Side-chain substitutions in a minibinder against a retrotransposon gag domain

The binding site on this retrotransposon gag domain-containing protein from Acanthomorphata mixes aliphatic and aromatic side chains with acidic and basic ones. A binder must cover the nonpolar surface while leaving nearby charged groups a partner or access to water. The starting design is a 70-residue minibinder with three helices. All structures and binding effects described here are computed, and none has been measured experimentally.

Target sequence: MAKFTPPEQFDFSKPEAWPDWKGRFGRYRVASRLTEDDETVQVNALIYSMGAEAEHIFKSFTFNNATDGDKYNIVMAKFDEHFIPKRNVIYERAKFHSSSQLPGESVEAFVRQLYELAENCDFGAQKDEQKRDRIVIGIRDKQVSQKLQMKSICPFSWSHIQVTS

Starting binder sequence: QEFRSSEEIIEFFRDRAREFKKKRKEGKMSEEEFRREIEYVLLALIAEFFGKMSDDVLFKLFRIYDEAVQ

Here is the predicted structure of the unmutated complex.
Amino acid sequence: MAKFTPPEQFDFSKPEAWPDWKGRFGRYRVASRLTEDDETVQVNALIYSMGAEAEHIFKSFTFNNATDGDKYNIVMAKFDEHFIPKRNVIYERAKFHSSSQLPGESVEAFVRQLYELAENCDFGAQKDEQKRDRIVIGIRDKQVSQKLQMKSICPFSWSHIQVTS
Amino acid sequence: QEFRSSEEIIEFFRDRAREFKKKRKEGKMSEEEFRREIEYVLLALIAEFFGKMSDDVLFKLFRIYDEAVQ
């Protein structure tokens, strides 16, 4: 009978890899039927599979209720919070704001890259505004960008176009 | 109101692209003018409708633009 092995230990020196590692552990958890075990067993399997440094990190967590440390989804959320702040938001935002369409690059490829960069920038409620503005600014033809920036936001009559959510 | 408004954005952009392609073919618009005018329409649509149209519609506009200036 084939048994599923947990993913290899998490590389704590690369916190940006956490979403991928978490995803692989999640697949292992379902495939091995770990989801049917008590949550304490699931939390222990998670921490053990992550590697020795996970125990030290887990001990640093604070919980609203004494039993929360035995609840898989709560513990996972704590690890999510732990690894997300290790991203350098200033650096990620600098990469986003310096991004421009490259020679020979399609607009679709440029914009897909912007969307990926924006996910690491923690823009919050302004994420759509930041993406919109960077698309306009980052386009290859500066004359078109400057022309649009100098005009009001509505250079055409859009009354005949209605967008529904 | 109109339940096809996102299709109207795509049709509007396609119509503008066809208009500019016709002018280029007739010698009334240079290749560089063509690229600038179609890019201007695309960015004006982005400036007005970003966040108000789905990503599916948005990337269709990008694809139409990329194919037109290829």
């Amino acid at each position: 009978m084939a048994k599923f092995t947990p993913p290899e230990q998490f590389d704590f020196s690369k916190p940006e890899a956490w979403p991928d590692w978490k995803g692989r552990f999640g697949r292992y958890r379902v495939a091995s039927r770990l989801t049917e075990d008590d949550e304490t067993v699931q939390v222990n399997a998670l921490i053990y599979s992550m590697g020795a440094e996970a125990e030290h990190i887990f001990k640093s967590f604070t919980f609203n209720n004494a039993t929360d440390g035995d609840k898989y989804n709560i513990v996972m959320a704590k690890f999510d919070e732990h690894f997300i702040p290790k991203r350098n938001v200033i650096y990620e935002r600098a990469k986003f704001h310096s991004s421009s369409q490259l020679p020979g690059e399609s607009v679709e490829a440029f914009v897909r890259q912007l969307y990926e960069l924006a996910e690491n920038c923690d823009f919050g409620a302004q994420k759509d505004e930041q993406k919109r503005d960077r698309i306009v600014i980052g386009i290859r033809d500066k004359q078109v960008s400057q022309k649009l920036q100098m005009k009001s936001i509505c250079p055409f009559s859009w009354s005949h176009i209605q967008v529904t959510s | 109101q109109e339940f096809r408004s996102s299709e109207e954005i795509i049709e509007f952009f396609r119509d503008r692209a066809r208009e500019f392609k016709k002018k280029r073919k007739e010698g009334k618009m240079s290749e560089e003018e063509f690229r600038r005018e179609i890019e201007y329409v695309l960015l004006a649509l982005i400036a007005e409708f970003f966040g108000k149209m789905s990503d599916d519609v948005l990337f269709k506009l990008f694809r139409i633009y990329d194919e037109a200036v290829q």

Each step mutates the running best, initially the starting design, and is compared with it. Mutations always refer to the binder.

Step 1. E39M/I46L/F50Y/F62H alters helices 2 and 3. Binder E39 lies against target I139 and V144, I46 against target I135, F50 against target Y115, D128, K131, R132 and I135, and F62 against target V107, E108 and V111. Predicted affinity falls sharply. The variant cannot be placed reliably on the target, so contacts cannot apportion the loss among the mutations.

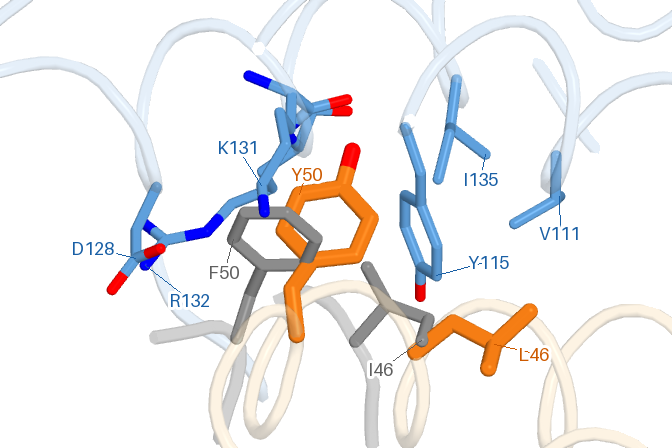
Binder F50Y and I46L near target Y115, R132 and I135, with old side chains gray, new ones orange and target residues blue. Each close-up shows one of several predicted models, with close polar atoms joined by dashes; the discussion ignores those that don't recur across predictions.

Step 2. F12Y/L45M/F49K/D55S replaces F12, L45 and F49, which gather around target W158, and D55, which hydrogen-bonds to target Y115. The combination is predicted to be deleterious. Binder positions 12, 45 and 49 lose steady contact, S55 only grazes target Y115, and binder I9 leaves target I161 and V163. Disrupted nonpolar packing is a plausible cause, although no mutation is isolated.

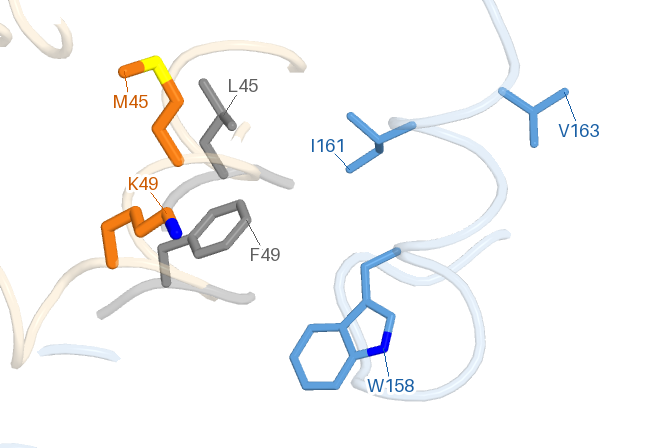
Binder F49K and L45M with target W158, I161 and V163.

Step 3. D55I alone replaces the aspartate that rests on and hydrogen-bonds to target Y115. Predicted affinity falls. Isoleucine still touches the tyrosine but cannot form the bond, and binder F59 loses contact with the same residue. A branched, nonpolar side chain may fit this position poorly.

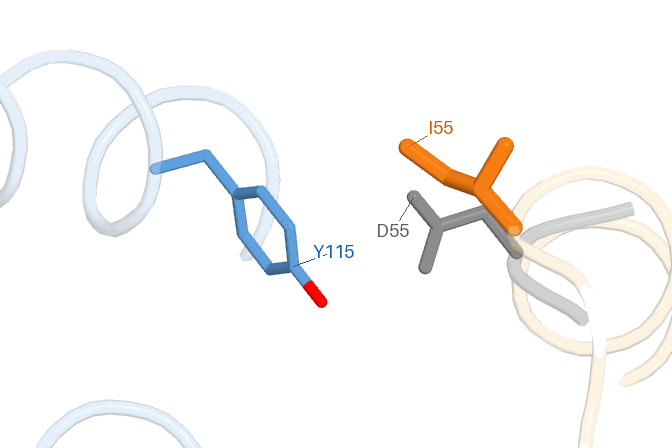
Binder D55I beside target Y115.

Step 4. In E2N/E37F/F62P/R63F, binder E2 and E37 have little target contact to begin with, whereas F62 covers target V107, E108 and V111, and R63 forms a salt bridge with target E108. The set is predicted to be strongly deleterious, and no dependable binding geometry emerges. Proline may distort helix 3, and phenylalanine cannot keep the salt bridge, but their effects are not separable.

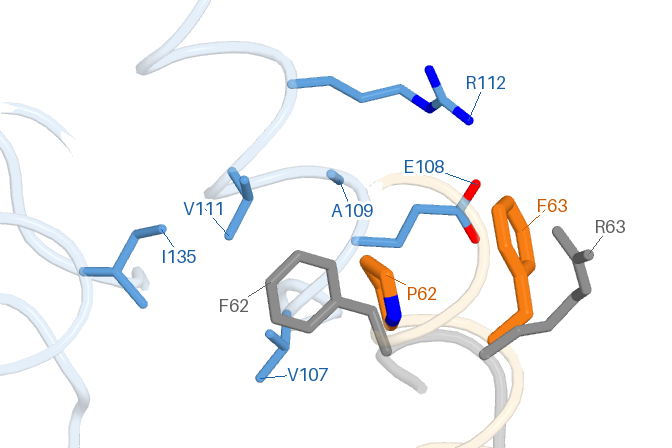
Binder F62P and R63F, superimposed on the earlier pose, with target V107, E108, V111 and R112.

Step 5. F62H changes only the ring that covers target V107, E108 and V111. Predicted affinity falls steeply, and the binder's placement becomes uncertain. The smaller, more polar imidazole probably suits the target valines less well than a phenyl ring. This mutation could be enough to explain step 1, though that does not show the other mutations there to be harmless.

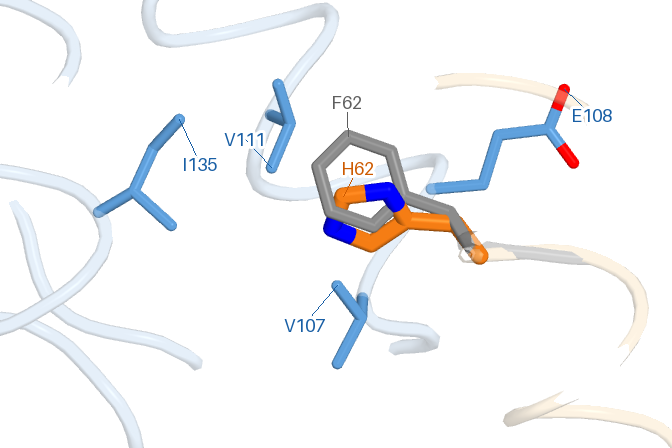
Binder F62H, superimposed on the earlier pose, with target V107, E108, V111 and I135.

Step 6. E39R/A44F/A47Y/F50E remodels helix 2. Binder E39 contacts target I139 and V144, A44 meets target W158, A47 grazes target R132 and L148, and F50 sits among target Y115, R132 and I135. A large fall in predicted affinity follows, without a reliable pose. Added bulk, or a carboxylate near target D128, could contribute.

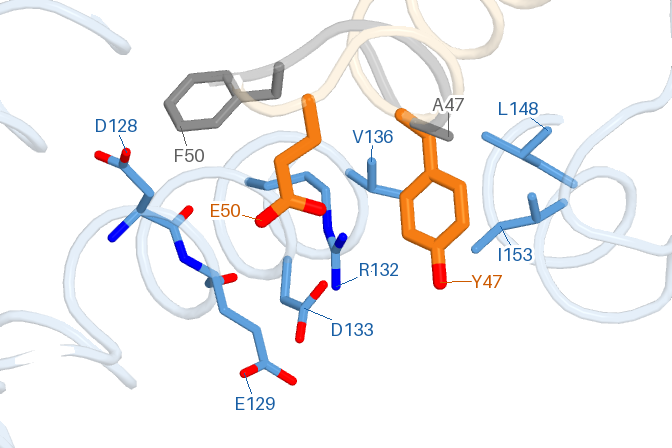
Binder F50E and A47Y, superimposed on the earlier pose, with target D128, R132, V136 and L148.

Step 7. E39L replaces the glutamate lying against target I139 and V144. The mutation is predicted to be beneficial and enters the running best. Leucine keeps the contact with target I139, while binder R36 gains target Q143 and binder I9 loses target V163. The likely advantage is that covering this nonpolar patch no longer requires stripping water from a charge.

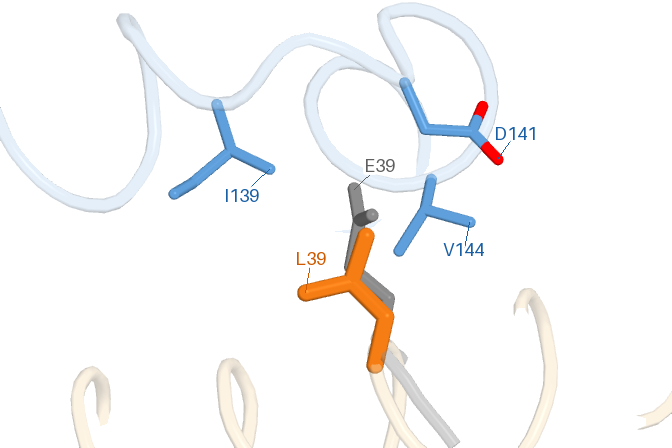
Binder E39L with target I139, D141 and V144.

Step 8. L43S shortens a helix 2 side chain that rests on target I139 and L148. Predicted affinity falls. Serine makes no lasting contact, and binder R36 loses its salt bridge to target D141 and its hydrogen bond to target Q143. Serine is probably too short to reach across the interface.

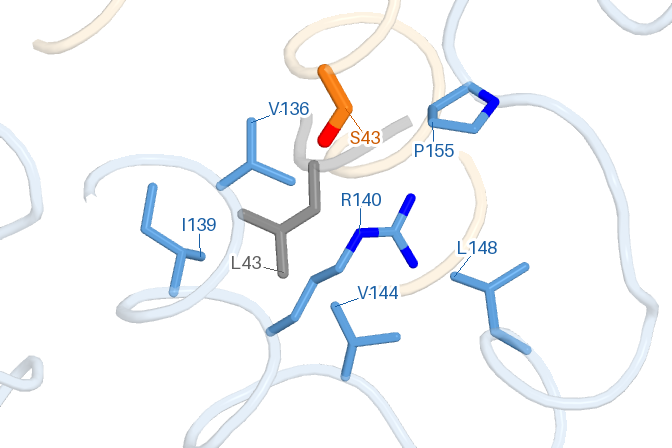
Binder L43S with target V136, I139, V144 and L148.

Step 9. F59D replaces a helix 3 ring that spans target E108, V111, R112 and Y115. The change is predicted to be neutral and is not retained. Aspartate forms a salt bridge with target R112 but also approaches the like-charged E108. That bridge, and another between binder E37 and target K147, may offset the lost packing.

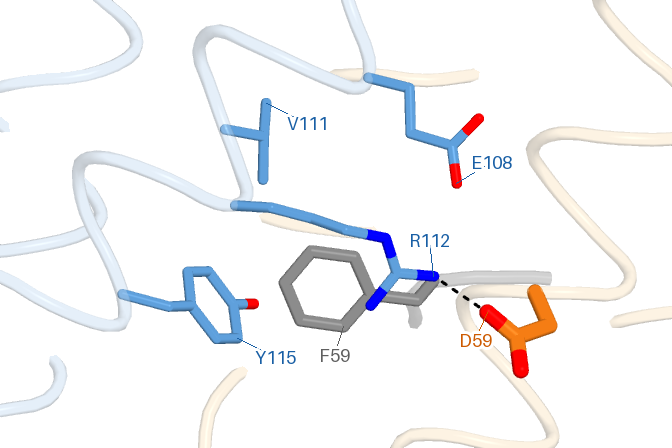
Binder F59D with target E108, V111, R112 and Y115.

Step 10. E2D shortens an N-terminal loop residue that has no persistent target contact. Predicted affinity is essentially unchanged, and the running best stands. Aspartate is equally unengaged and has the same charge, which probably explains the result.

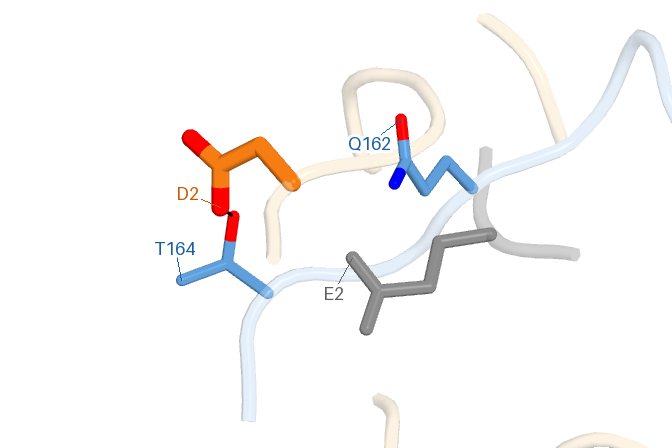
Binder E2D near target Q162 and T164, with the old binder superimposed on the new pose.

Step 11. V41H alters a helix 2 valine in contact with target F156. The predicted effect is neutral, so valine stays. Histidine only brushes that ring, suggesting that this contact contributes little.

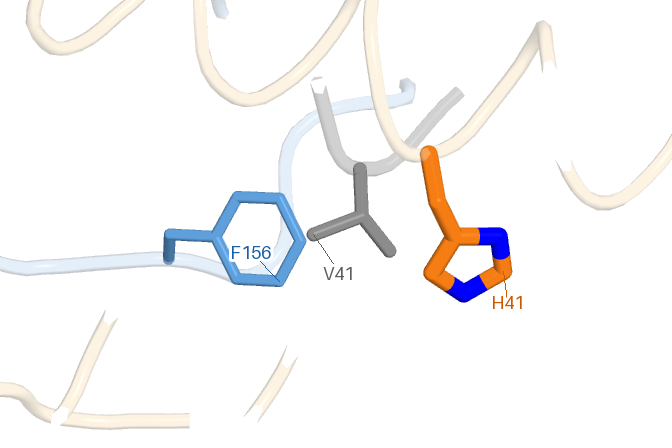
Binder V41H beside target F156.

Step 12. L43K replaces the leucine resting on target I139 and L148. Predicted affinity rises, and the variant becomes the running best. Lysine lies along target V136, I139 and I153 and hydrogen-bonds to the backbone of V136 and I139. The binder shifts, its R35 taking over from R36 at target D141 and Q143. Unlike serine, lysine plausibly preserves packing through its long hydrocarbon stem while delivering an amine to backbone carbonyls.

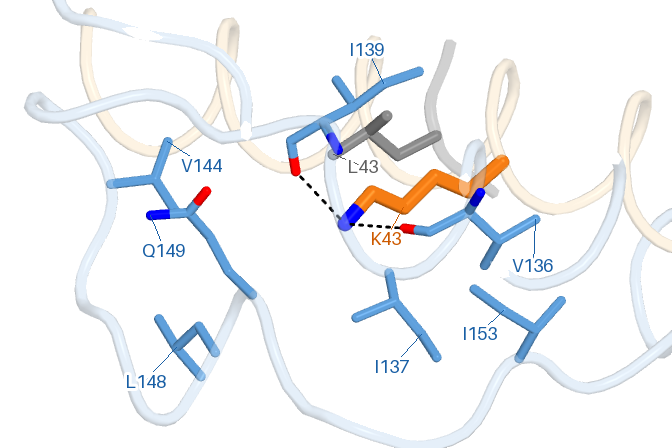
Binder L43K with target V136, I139, L148 and I153.

Step 13. R36G/Y40F/I46V/G51L runs along helix 2. Binder R36 contacts target V144 and L148, Y40 meets target K151, I153 and F156, I46 covers target I135 and V136, and G51 scarcely reaches target D128. The set is predicted to be beneficial and is carried forward. Binder G36 makes little contact, F40 retains target K151 and F156, V46 keeps its predecessor's partners, and L51 adds packing against target D128 and E129. Binder E32 also gains a hydrogen bond to target S145 and contact with target L148. These additions may underlie the gain, but no single mutation can be credited.

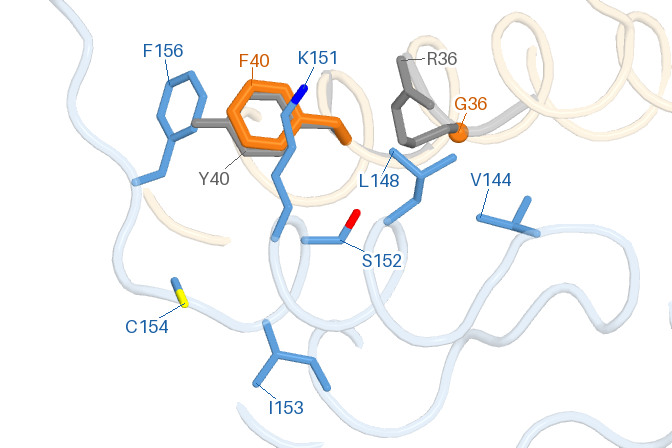
Binder Y40F and R36G with target V144, L148, K151 and F156.

Step 14. A44S adds a hydroxyl to an alanine that now abuts target F156. Predicted affinity holds level, and alanine is kept. Serine makes only glancing contact with target I161, so the alanine's packing appears dispensable.

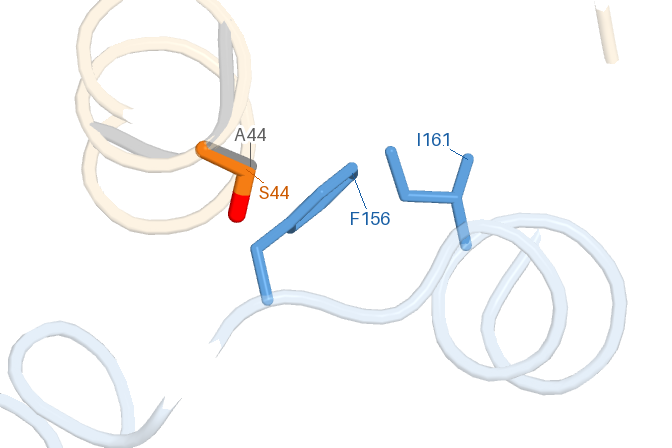
Binder A44S with target F156 and I161.

Step 15. D55E lengthens the acid that hydrogen-bonds to target Y115. This is predicted to be neutral and is not adopted. Glutamate merely skims target R112 and Y115, so the hydrogen bond seems unnecessary in this background. The loss with isoleucine in step 3 may therefore reflect polarity or shape more than the missing bond.

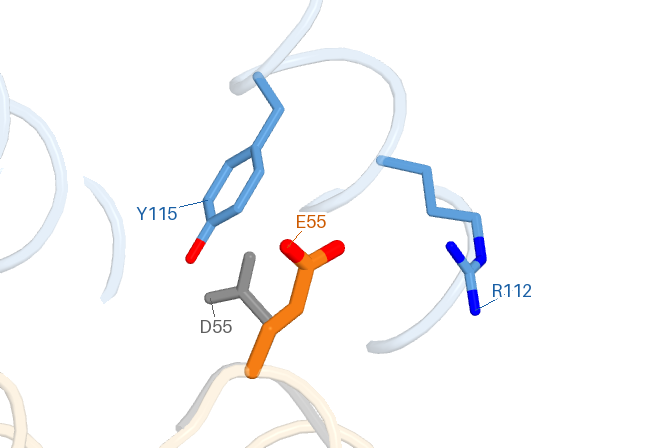
Binder D55E with target R112 and Y115.

Step 16. A47Y enlarges an alanine in marginal contact with target R132 and V136. Predicted affinity stays about the same, leaving the running best in place. Tyrosine settles against target R132, but binder E32 loses its hydrogen bond to target S145 and binder F3 leaves target V163. The gains and losses may cancel.

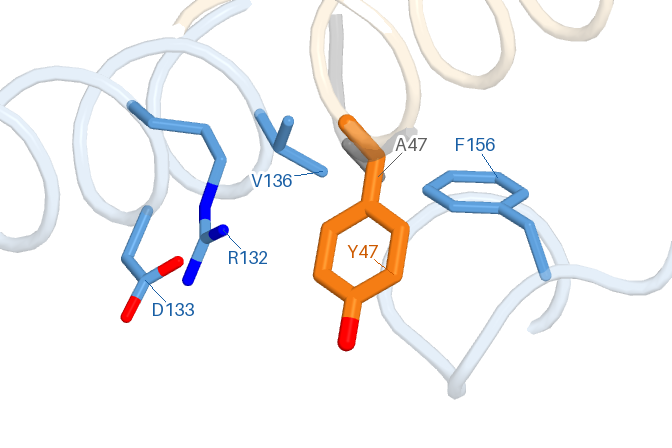
Binder A47Y with target R132, D133, V136 and F156.

The best design overall comes from step 13 and carries R36G/E39L/Y40F/L43K/I46V/G51L. Its predicted affinity is far above that of the starting design, and its interface is modelled with confidence.

Final binder sequence: QEFRSSEEIIEFFRDRAREFKKKRKEGKMSEEEFRGEILFVLKALVAEFFLKMSDDVLFKLFRIYDEAVQ

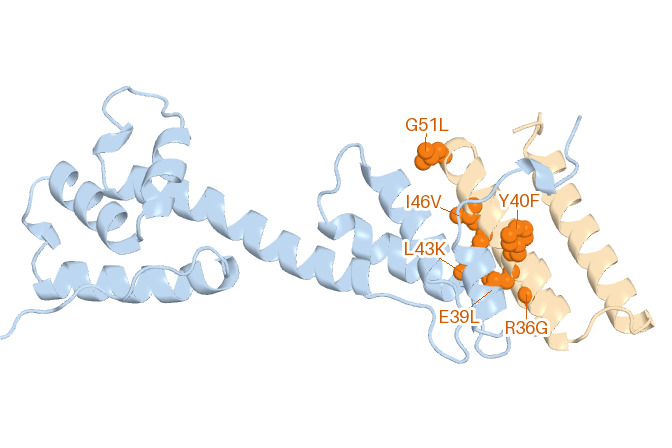
The final complex, with the target pale blue, the binder pale orange and side chains that differ from the start as orange spheres.

The predictions favor an interface carried mainly by binder helices 2 and 3. Single mutations support leucine at binder position 39 against target I139, lysine at 43 reaching the backbone of target V136 and I139, phenylalanine at 62 over target V107 and V111, and an acidic residue at 55 beside target Y115. Binder F50 near target I135, and F12 and F49 near target I161 and W158 respectively, appear worth keeping, although the evidence comes only from combined mutations. Binder G36, F40, V46 and L51 are likewise supported only as a set.

Binder positions 2, 41, 44, 47 and 59 tolerate the single substitutions tried. The predictions disfavor a short polar side chain at 43, a branched hydrophobic one at 55 and, most strongly, histidine at 62, where proline is also a likely hazard to the helix.